Reading a minibinder interface, swap by swap

Look first at one arginine on a target strand, which the starting binder meets with backbone pairing, packing and a salt bridge. It belongs to a SAM-dependent MTase RsmB/NOP-type domain-containing protein from Tylenchina.

Target sequence, possibly a single domain: MPNVKRVVYSTCSVYEQENEGVVQEVLAEDWVKEKYELVDPMPSWKSRGKDGYEFSSLCLRADPKVDLTTGFFVALFQNKNV

Starting minibinder, 91 residues: QIYLVKVETIDKNTRIYIYKASFKNKNGNIVTVPVIVIVKRRPGGPYFLQAIIVDLDDDDDDDDNELFIILVLKIFIFIIILTEKSLKKLQ

In silico complex, binder last:
């Protein structure tokens, strides 16, 4: 069976509870931390996650200066062993 | 090519859409990835979408995260449009 290489978590939300909060909860699981790490999904992307999390710079968000009727959030989990 | 595989209503606030998306990789082979979309309704508020896209290890590409993310963004925009049309029906 092939191993999982990468998992993307993405939302259309501006809210921490639905974005960084979920990532934090996932990373709190020891088995997740053993197998996966959060990585920068797109180094050229300027807008990042909200301050207050050690991984904030590794998450993408829509530019806060843009119309926020629909939010945007991306986090990339990379398998350490592939 | 994105197609819906299954829709499962968990409760009045949560519905899960399972899609499969098929694309050619850089070697010309067709790769199919599962896309799990969870639509949640906030208490007293609007709904939001969570998407989980799983990439399986099929070769050892050395530096394609940014290209993969561009693809994921295209998929996500398309899925938002499709799912929101489905949800804009009254109730």
């Amino acid at each position: 069976m092939p191993n999982v290489k990468r998992v993307v978590y993405s939302t259309c939300s501006v809210y921490e509870q639905e974005n960084e909060g979920v990532v934090q909860e996932v990373l709190a699981e020891d088995w997740v931390k053993e197998k996966y790490e959060l990585v920068d999904p797109m180094p050229s992307w300027k807008s990042r996650g909200k301050d207050g999390y050690e991984f904030s710079s590794l998450c993408l968000r829509a530019d806060p200066k843009v119309d926020l009727t629909t939010g945007f959030f991306v986090a990339l989990f990379q398998n350490k062993n592939v | 090519q994105i197609y819906l595989v299954k829709v499962e209503t968990i409760d009045k606030n949560t519905r899960i859409y399972i899609y499969k998306a098929s694309f050619k990789n850089k070697n010309g082979n067709i790769v199919t990835v599962p896309v799990i979309v969870i639509v949640k309704r906030r208490p007293g508020g609007p709904y939001f979408l969570q998407a989980i896209i799983v990439d399986l290890d099929d070769d050892d590409d050395d530096d394609d995260n940014e290209l993969f993310i561009i693809l994921v963004l295209k998929i996500f925009i398309f899925i938002i449009i499709l799912t929101e049309k489905s949800l804009k029906k009254l109730q």

That arginine is target Arg6. The binder's fourth strand pairs with the target strand carrying it, and the binder's helix lies alongside. All structures and outcomes here are computed, so a prediction, not an assay, settles each answer. Residues are the binder's unless marked as the target's, and each mutant is built on, and compared with, the best design so far.

1. Would p.Arg42Lys + p.Asp61Met + p.Leu73Phe be worth keeping? In the loops, Arg42 contacts target Tyr15 and forms a salt bridge with target Glu18, while Asp61 grazes target Lys5. Helical Leu73 meets target Phe72. Result: No, predicted binding declines sharply. No reliable complex emerges, so contacts cannot identify the culprit.

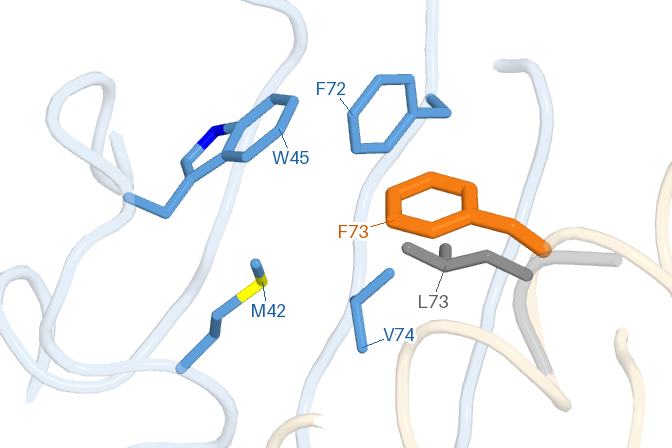
The p.Leu73Phe swap, old side chain gray and new orange, with target Met42, Trp45, Phe72 and Val74 in blue. The close-ups each come from a single predicted structure, whose polar contacts are dashed; the text follows the consensus of the predictions, so the two can differ.

2. Does p.Phe48Glu + p.Glu66Pro improve modelled binding? Strand residue Phe48 rests against target Glu18; helical Glu66 touches target Met42 and hydrogen-bonds to target Ser44. Result: No, it is predicted to bind far worse. Its placement is uncertain, but like charges may repel at position 48, and proline may disturb the helix.

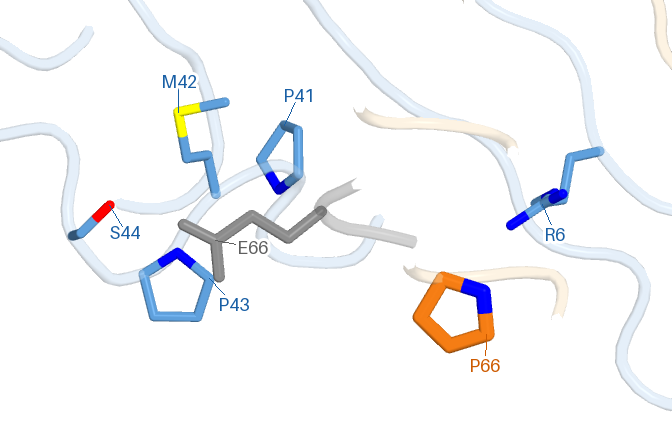
The p.Glu66Pro swap, overlaid on the earlier pose, near target Met42 and Ser44.

3. Stronger, weaker or unchanged: where does p.Asp55Glu + p.Leu56Gln belong? On the strand, Asp55 pairs with the backbone of target Lys5 and Arg6 and salt-bridges the latter; Leu56 covers target Pro2 and Val4. Result: A weaker predicted binder. No dependable pose appears; perhaps polar glutamine suits that nonpolar patch poorly.

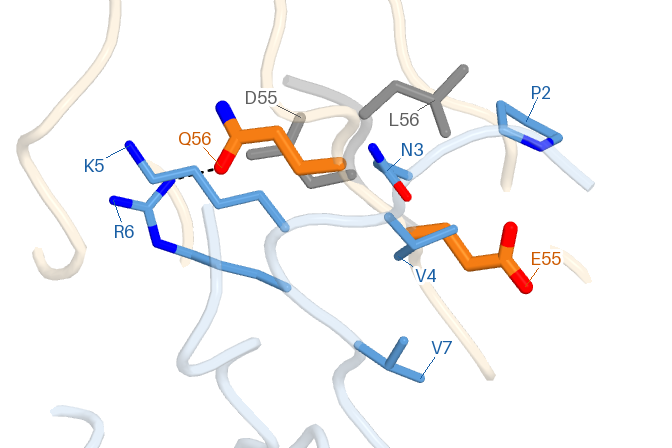
The p.Asp55Glu + p.Leu56Gln swaps beside target Pro2, Val4, Lys5 and Arg6.

4. Is p.Asp64Glu + p.Ile70Leu enhancing, neutral or detrimental? Loop residue Asp64 brushes target Arg6, and helical Ile70 leans on target Met42. Result: Strongly detrimental to predicted affinity. The binder has no convincing placement, and the contacts do not explain why such mild swaps cost so much.

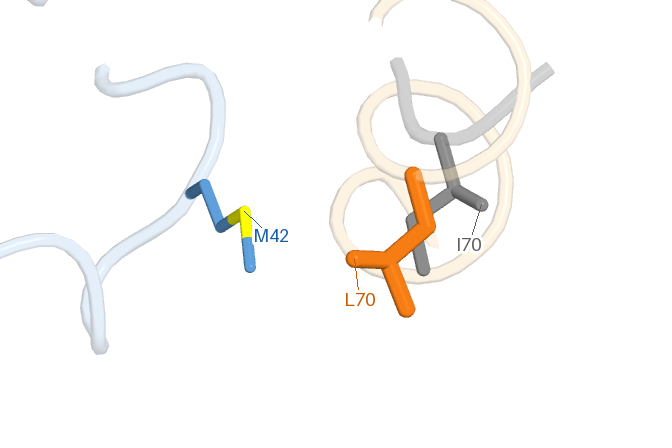
The p.Ile70Leu swap beside target Met42.

5. True or false: p.Asn29Gln + p.Phe76Leu + p.Ile79Leu weakens computed binding? Helical Phe76 lies across target Ser10, Thr11 and Cys12. Asn29 on the third strand and Ile79 on the helix make no lasting target contact. Result: True, predicted binding is far weaker. The pose is unresolved; losing the broad aromatic ring may matter, though that swap is not isolated.

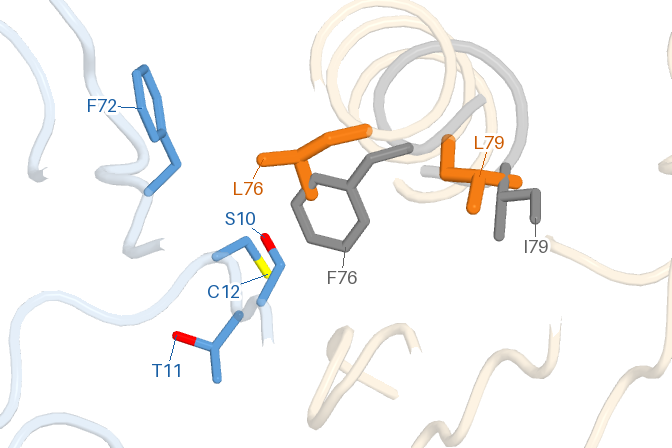
The p.Phe76Leu + p.Ile79Leu swaps with target Ser10, Thr11, Cys12 and Phe72.

6. Would you expect p.Ile53Phe + p.Phe68Arg to improve, impair or maintain binding? Strand residue Ile53 meets target Val8 through backbone pairing and packing; helical Phe68 sits against target Arg6 and Val8. Result: It severely impairs predicted binding. No trustworthy complex forms, plausibly because a positive charge replaces a ring beside the target's arginine.

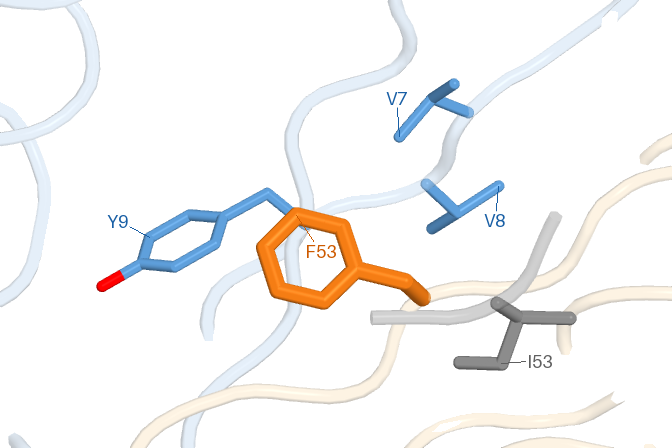
The p.Ile53Phe swap with target Val7, Val8 and Tyr9.

7. Is p.Leu56Ser + p.Glu66Tyr + p.Phe76Met worth adopting? Leu56 touches target Pro2 and Val4, Glu66 target Met42 and Ser44, and Phe76 target Ser10 through Cys12. Result: No, computed binding falls steeply. The placement is uncertain; altering three contact patches together may be too disruptive.

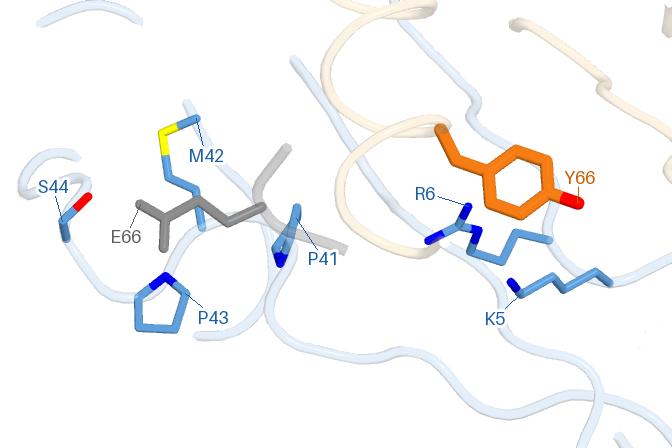
The p.Glu66Tyr swap, overlaid on the earlier pose, near target Met42, Pro43 and Ser44.

8. Does p.Phe48Asp + p.Ile53Leu + p.Leu73Ile tighten predicted binding? The original residues meet target Glu18, Val8 and Phe72, respectively. Result: No, modelled binding is much worse. There is no secure pose to inspect, though an acid near target Glu18 is again a suspect.

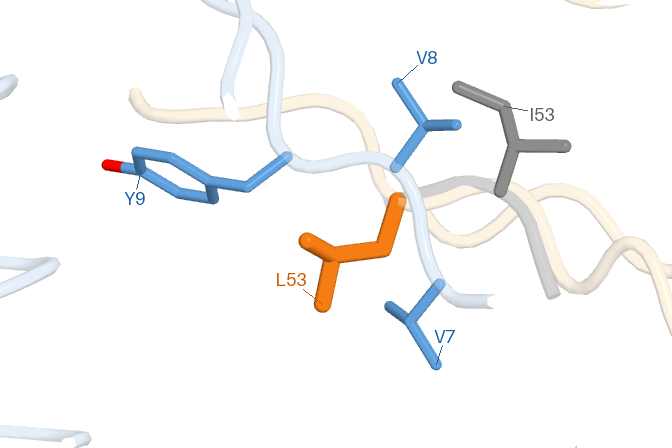
The p.Ile53Leu swap with target Val7, Val8 and Tyr9.

9. Which bin takes p.Asp55Gln + p.Glu66Met + p.Ile69Leu: stronger, weaker or unchanged? Asp55 salt-bridges target Arg6, Glu66 hydrogen-bonds to target Ser44, and helical Ile69 nestles among target Pro41, Met42 and Leu76. Result: Much weaker, by prediction. The arrangement is unreliable; removing both acids may sacrifice useful polar contacts.

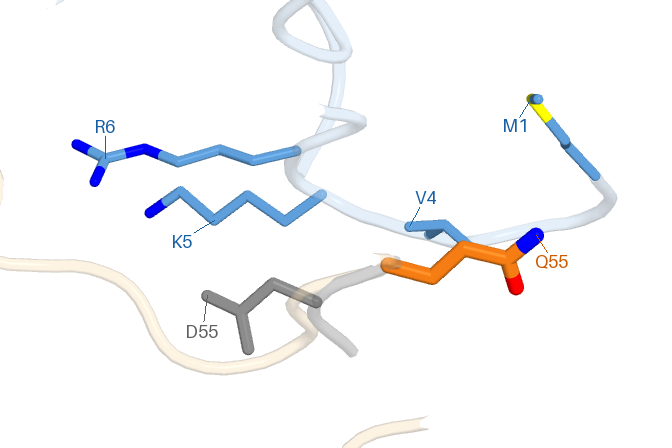
The p.Asp55Gln swap near target Val4, Lys5 and Arg6.

10. How would you classify p.Asp63Thr + p.Glu84Arg: enhancing, neutral or detrimental? Neither Asp63 in the loop nor Glu84 on the helix touches the target steadily. Result: Enhancing for predicted affinity, and both swaps carry forward. Thr63 gains a backbone hydrogen bond with target Arg6, and Arg84 skims target Cys12, against which Phe76 stops packing. Threonine may help this very acidic loop settle, but either swap could contribute.

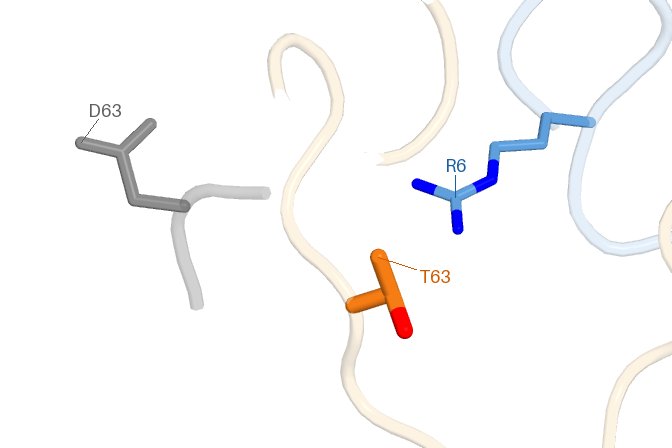
The p.Asp63Thr swap near target Arg6, with the old binder overlaid on the new pose.

11. True or false: p.Ala51Ile + p.Asp55Glu is predicted to bind less well than the best design so far? Strand residue Ala51 pairs with the backbone of target Ser10, while Asp55 engages target Lys5 and Arg6. Result: False; predicted binding is about equal, and neither swap is kept. Glu55 preserves the pairing and salt bridge. Packing grows around target Ser10, Cys12 and Phe72, perhaps offset by lost contacts at target Lys5, Val8 and Leu76.

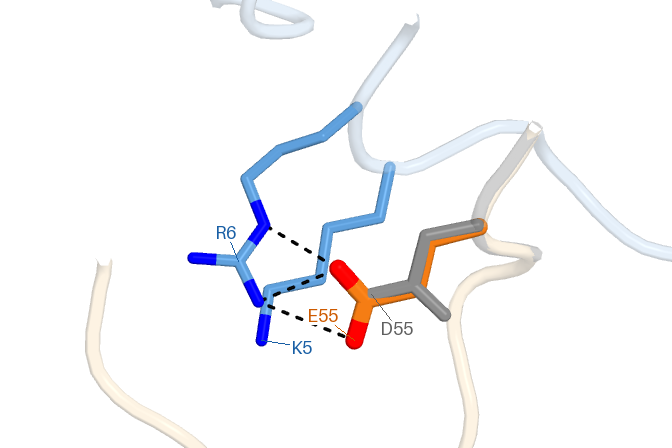
The p.Asp55Glu swap beside target Lys5 and Arg6.

12. What is your estimate for p.Phe48Leu + p.Asp57Ala: improves, impairs or maintains? Phe48 meets target Glu18. Loop residue Asp57 pairs with the backbone of target Asn3 and also touches target Lys5 and Val82. Result: It is expected to impair binding greatly. No clear pose emerges; leucine may be unable to replace the ring's broad surface.

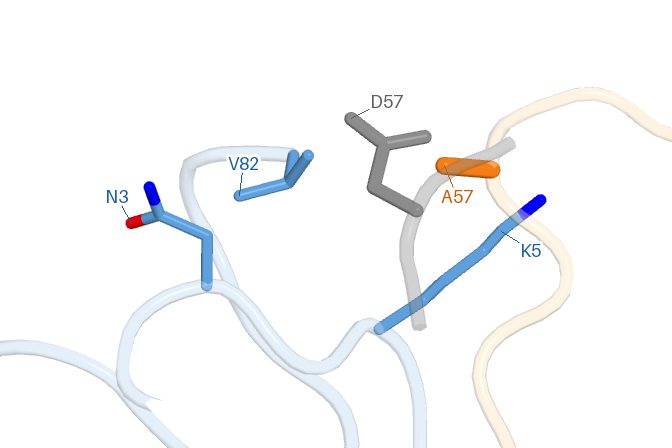
The p.Asp57Ala swap with target Asn3, Lys5 and Val82.

13. Would you keep p.Leu49Ile + p.Asp57Ala + p.Ile70Gln? Strand residue Leu49 pairs with and rests on target Cys12, Asp57 meets target Asn3, Lys5 and Val82, and Ile70 touches target Met42. Result: Yes, predicted binding improves, and all three stay. Ile49 and Gln70 retain their partners, Ala57 keeps only target Asn3, and Asn65 gains a hydrogen bond to target Gln78. No single swap earns the credit, but tolerance of Ala57 here points suspicion at Leu48 in the previous mutant.

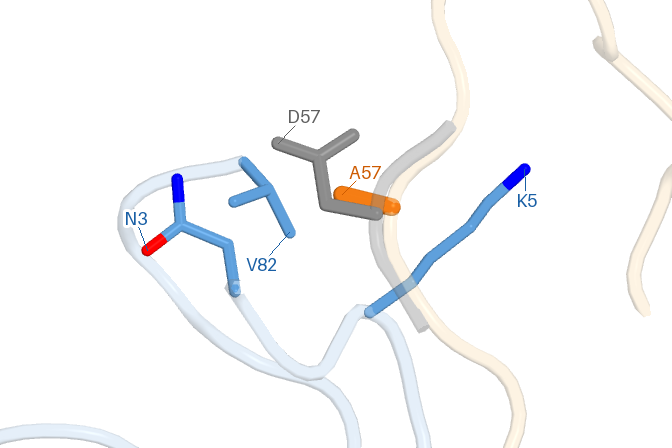
The p.Asp57Ala swap in this mutant, beside target Asn3, Lys5 and Val82.

14. Does p.Asp55Glu + p.Leu56Ala + p.Ile69Leu help computed binding? Asp55 holds target Lys5 and Arg6, Leu56 covers target Pro2 and Val4, and Ile69 meets target Pro41, Met42 and Leu76. Result: No, predicted binding is far worse. The strand appears to slip by one residue: Ala56 now pairs with target Lys5 and Arg6, Val54 with target Val8, and Ile52 with target Ser10. The salt bridges from positions 42 and 55 vanish, and Leu69 misses target Leu76. Losing leucine's bulk at 56 may permit the slip.

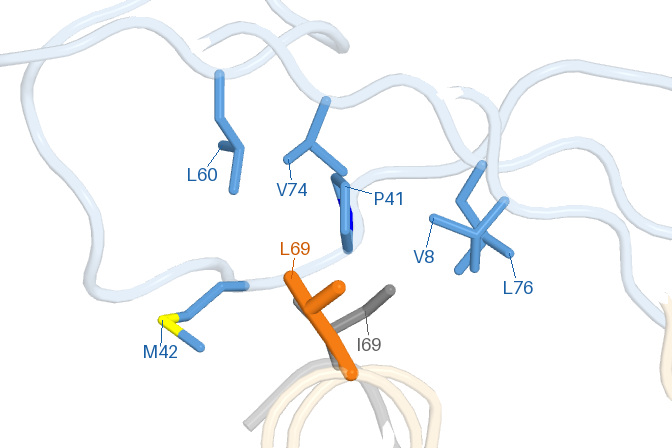
The p.Ile69Leu swap among target Val8, Pro41, Met42 and Leu76.

15. Where would you sort p.Ala51Ile + p.Ile53Phe: stronger, weaker or unchanged? Ala51 pairs with target Ser10, while Ile53 pairs with and leans on target Val8. Result: A much stronger predicted binder, and both swaps carry forward. The pairing persists, Ile51 adds a hydrogen bond with target Ser10, Phe76 reaches target Phe72, and Ile80 reaches target Cys12. Larger nonpolar side chains may seat strand and helix together better. Each swap also appears in an earlier, discarded mutant, so context seems to matter.

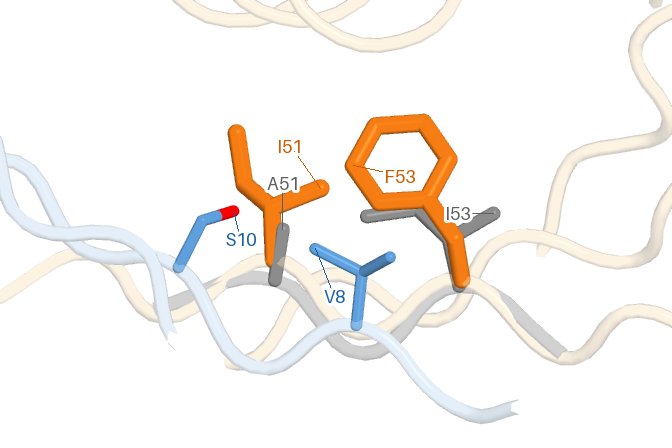
The p.Ala51Ile + p.Ile53Phe swaps with target Val8 and Ser10.

16. Is p.Ile49His + p.Phe68Trp enhancing, neutral or detrimental? Ile49 engages target Cys12, and Phe68 covers target Arg6 and Val8. Result: Highly detrimental to computed affinity. Both replacements keep those contacts, but Phe48 loses its packing against target Thr11 and Ser13. A disturbed strand end is possible, though the contacts explain little of so large a drop.

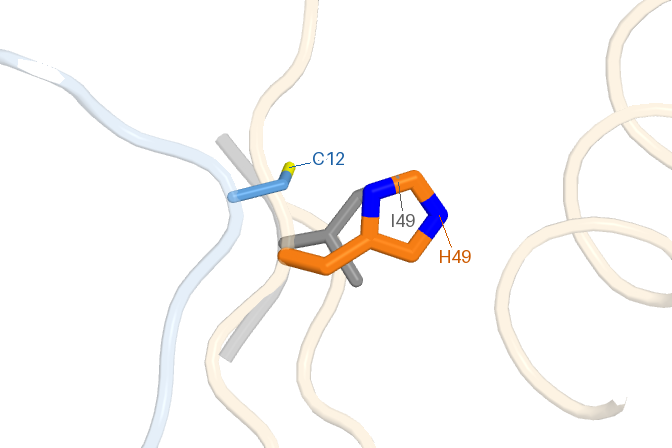
The p.Ile49His swap beside target Cys12.

17. True or false: p.Leu56His + p.Thr63Asp loosens modelled binding? Leu56 rests on target Pro2 and Val4, and Thr63 hydrogen-bonds with target Arg6. Result: True, it is predicted to bind less well. His56 keeps its neighbours, Asp63 trades the hydrogen bond for a salt bridge to target Lys5, and Asp61 loses its hydrogen bond to that lysine. The new charge pair may not repay the lost loop bonds or the more polar residue at 56.

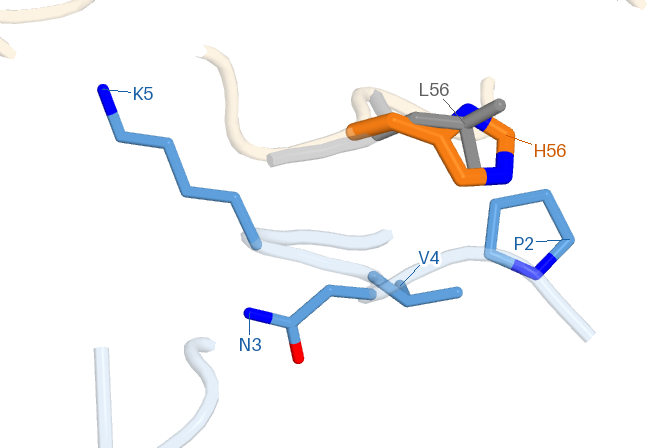
The p.Leu56His swap near target Pro2, Asn3, Val4 and Lys5.

18. Is p.Arg42Leu + p.Phe68Leu expected to improve, impair or maintain binding? Arg42 contacts target Tyr15 and salt-bridges target Glu18; Phe68 meets target Arg6 and Val8. Result: It is predicted to impair binding heavily. Leu42 merely grazes target Glu18, while Leu68 keeps its partners. Despite new contacts with target Arg6 and Val8, others with target Ser10, Ser44 and Leu76 disappear. The missing salt bridge is a plausible contributor.

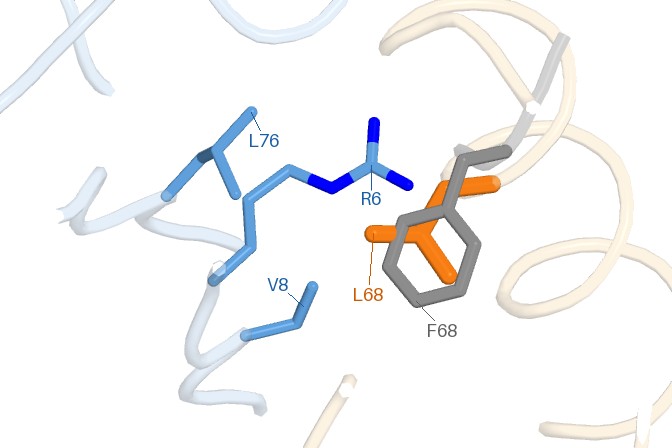
The p.Phe68Leu swap with target Arg6, Val8 and Leu76.

The best design overall is mutant 15, carrying p.Leu49Ile + p.Ala51Ile + p.Ile53Phe + p.Asp57Ala + p.Asp63Thr + p.Ile70Gln + p.Glu84Arg. Its interface is confidently modelled, and its predicted binding far exceeds that of the starting design.

Final sequence: QIYLVKVETIDKNTRIYIYKASFKNKNGNIVTVPVIVIVKRRPGGPYFIQIIFVDLADDDDDTDNELFIQLVLKIFIFIIILTRKSLKKLQ

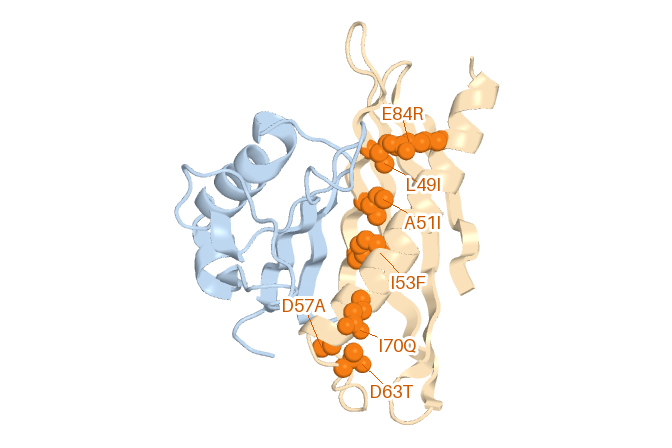
The whole final complex, target pale blue and binder pale orange, with side chains changed from the start as orange spheres.

So what does this target want? The predictions favor backbone pairing from binder positions 49, 51, 53, 55 and 57 along the target stretch from Cys12 back to Asn3. They favor bulky nonpolar residues at 51 and 53 together, leucine at 56 over target Pro2 and Val4, and an acid at 55 facing target Arg6, with Thr63 nearby. Around target Glu18, they favor Arg42 and aromatic Phe48.

On the helix, they favor nonpolar packing from Phe68, Ile69, Leu73 and Phe76, with Glu66 reaching target Ser44. They argue against acids at 48, small or polar residues at 56, proline at 66 and a positive charge at 68, and even conservative swaps can accompany large predicted losses. Because every mutant combines swaps, each single-position preference remains an inference.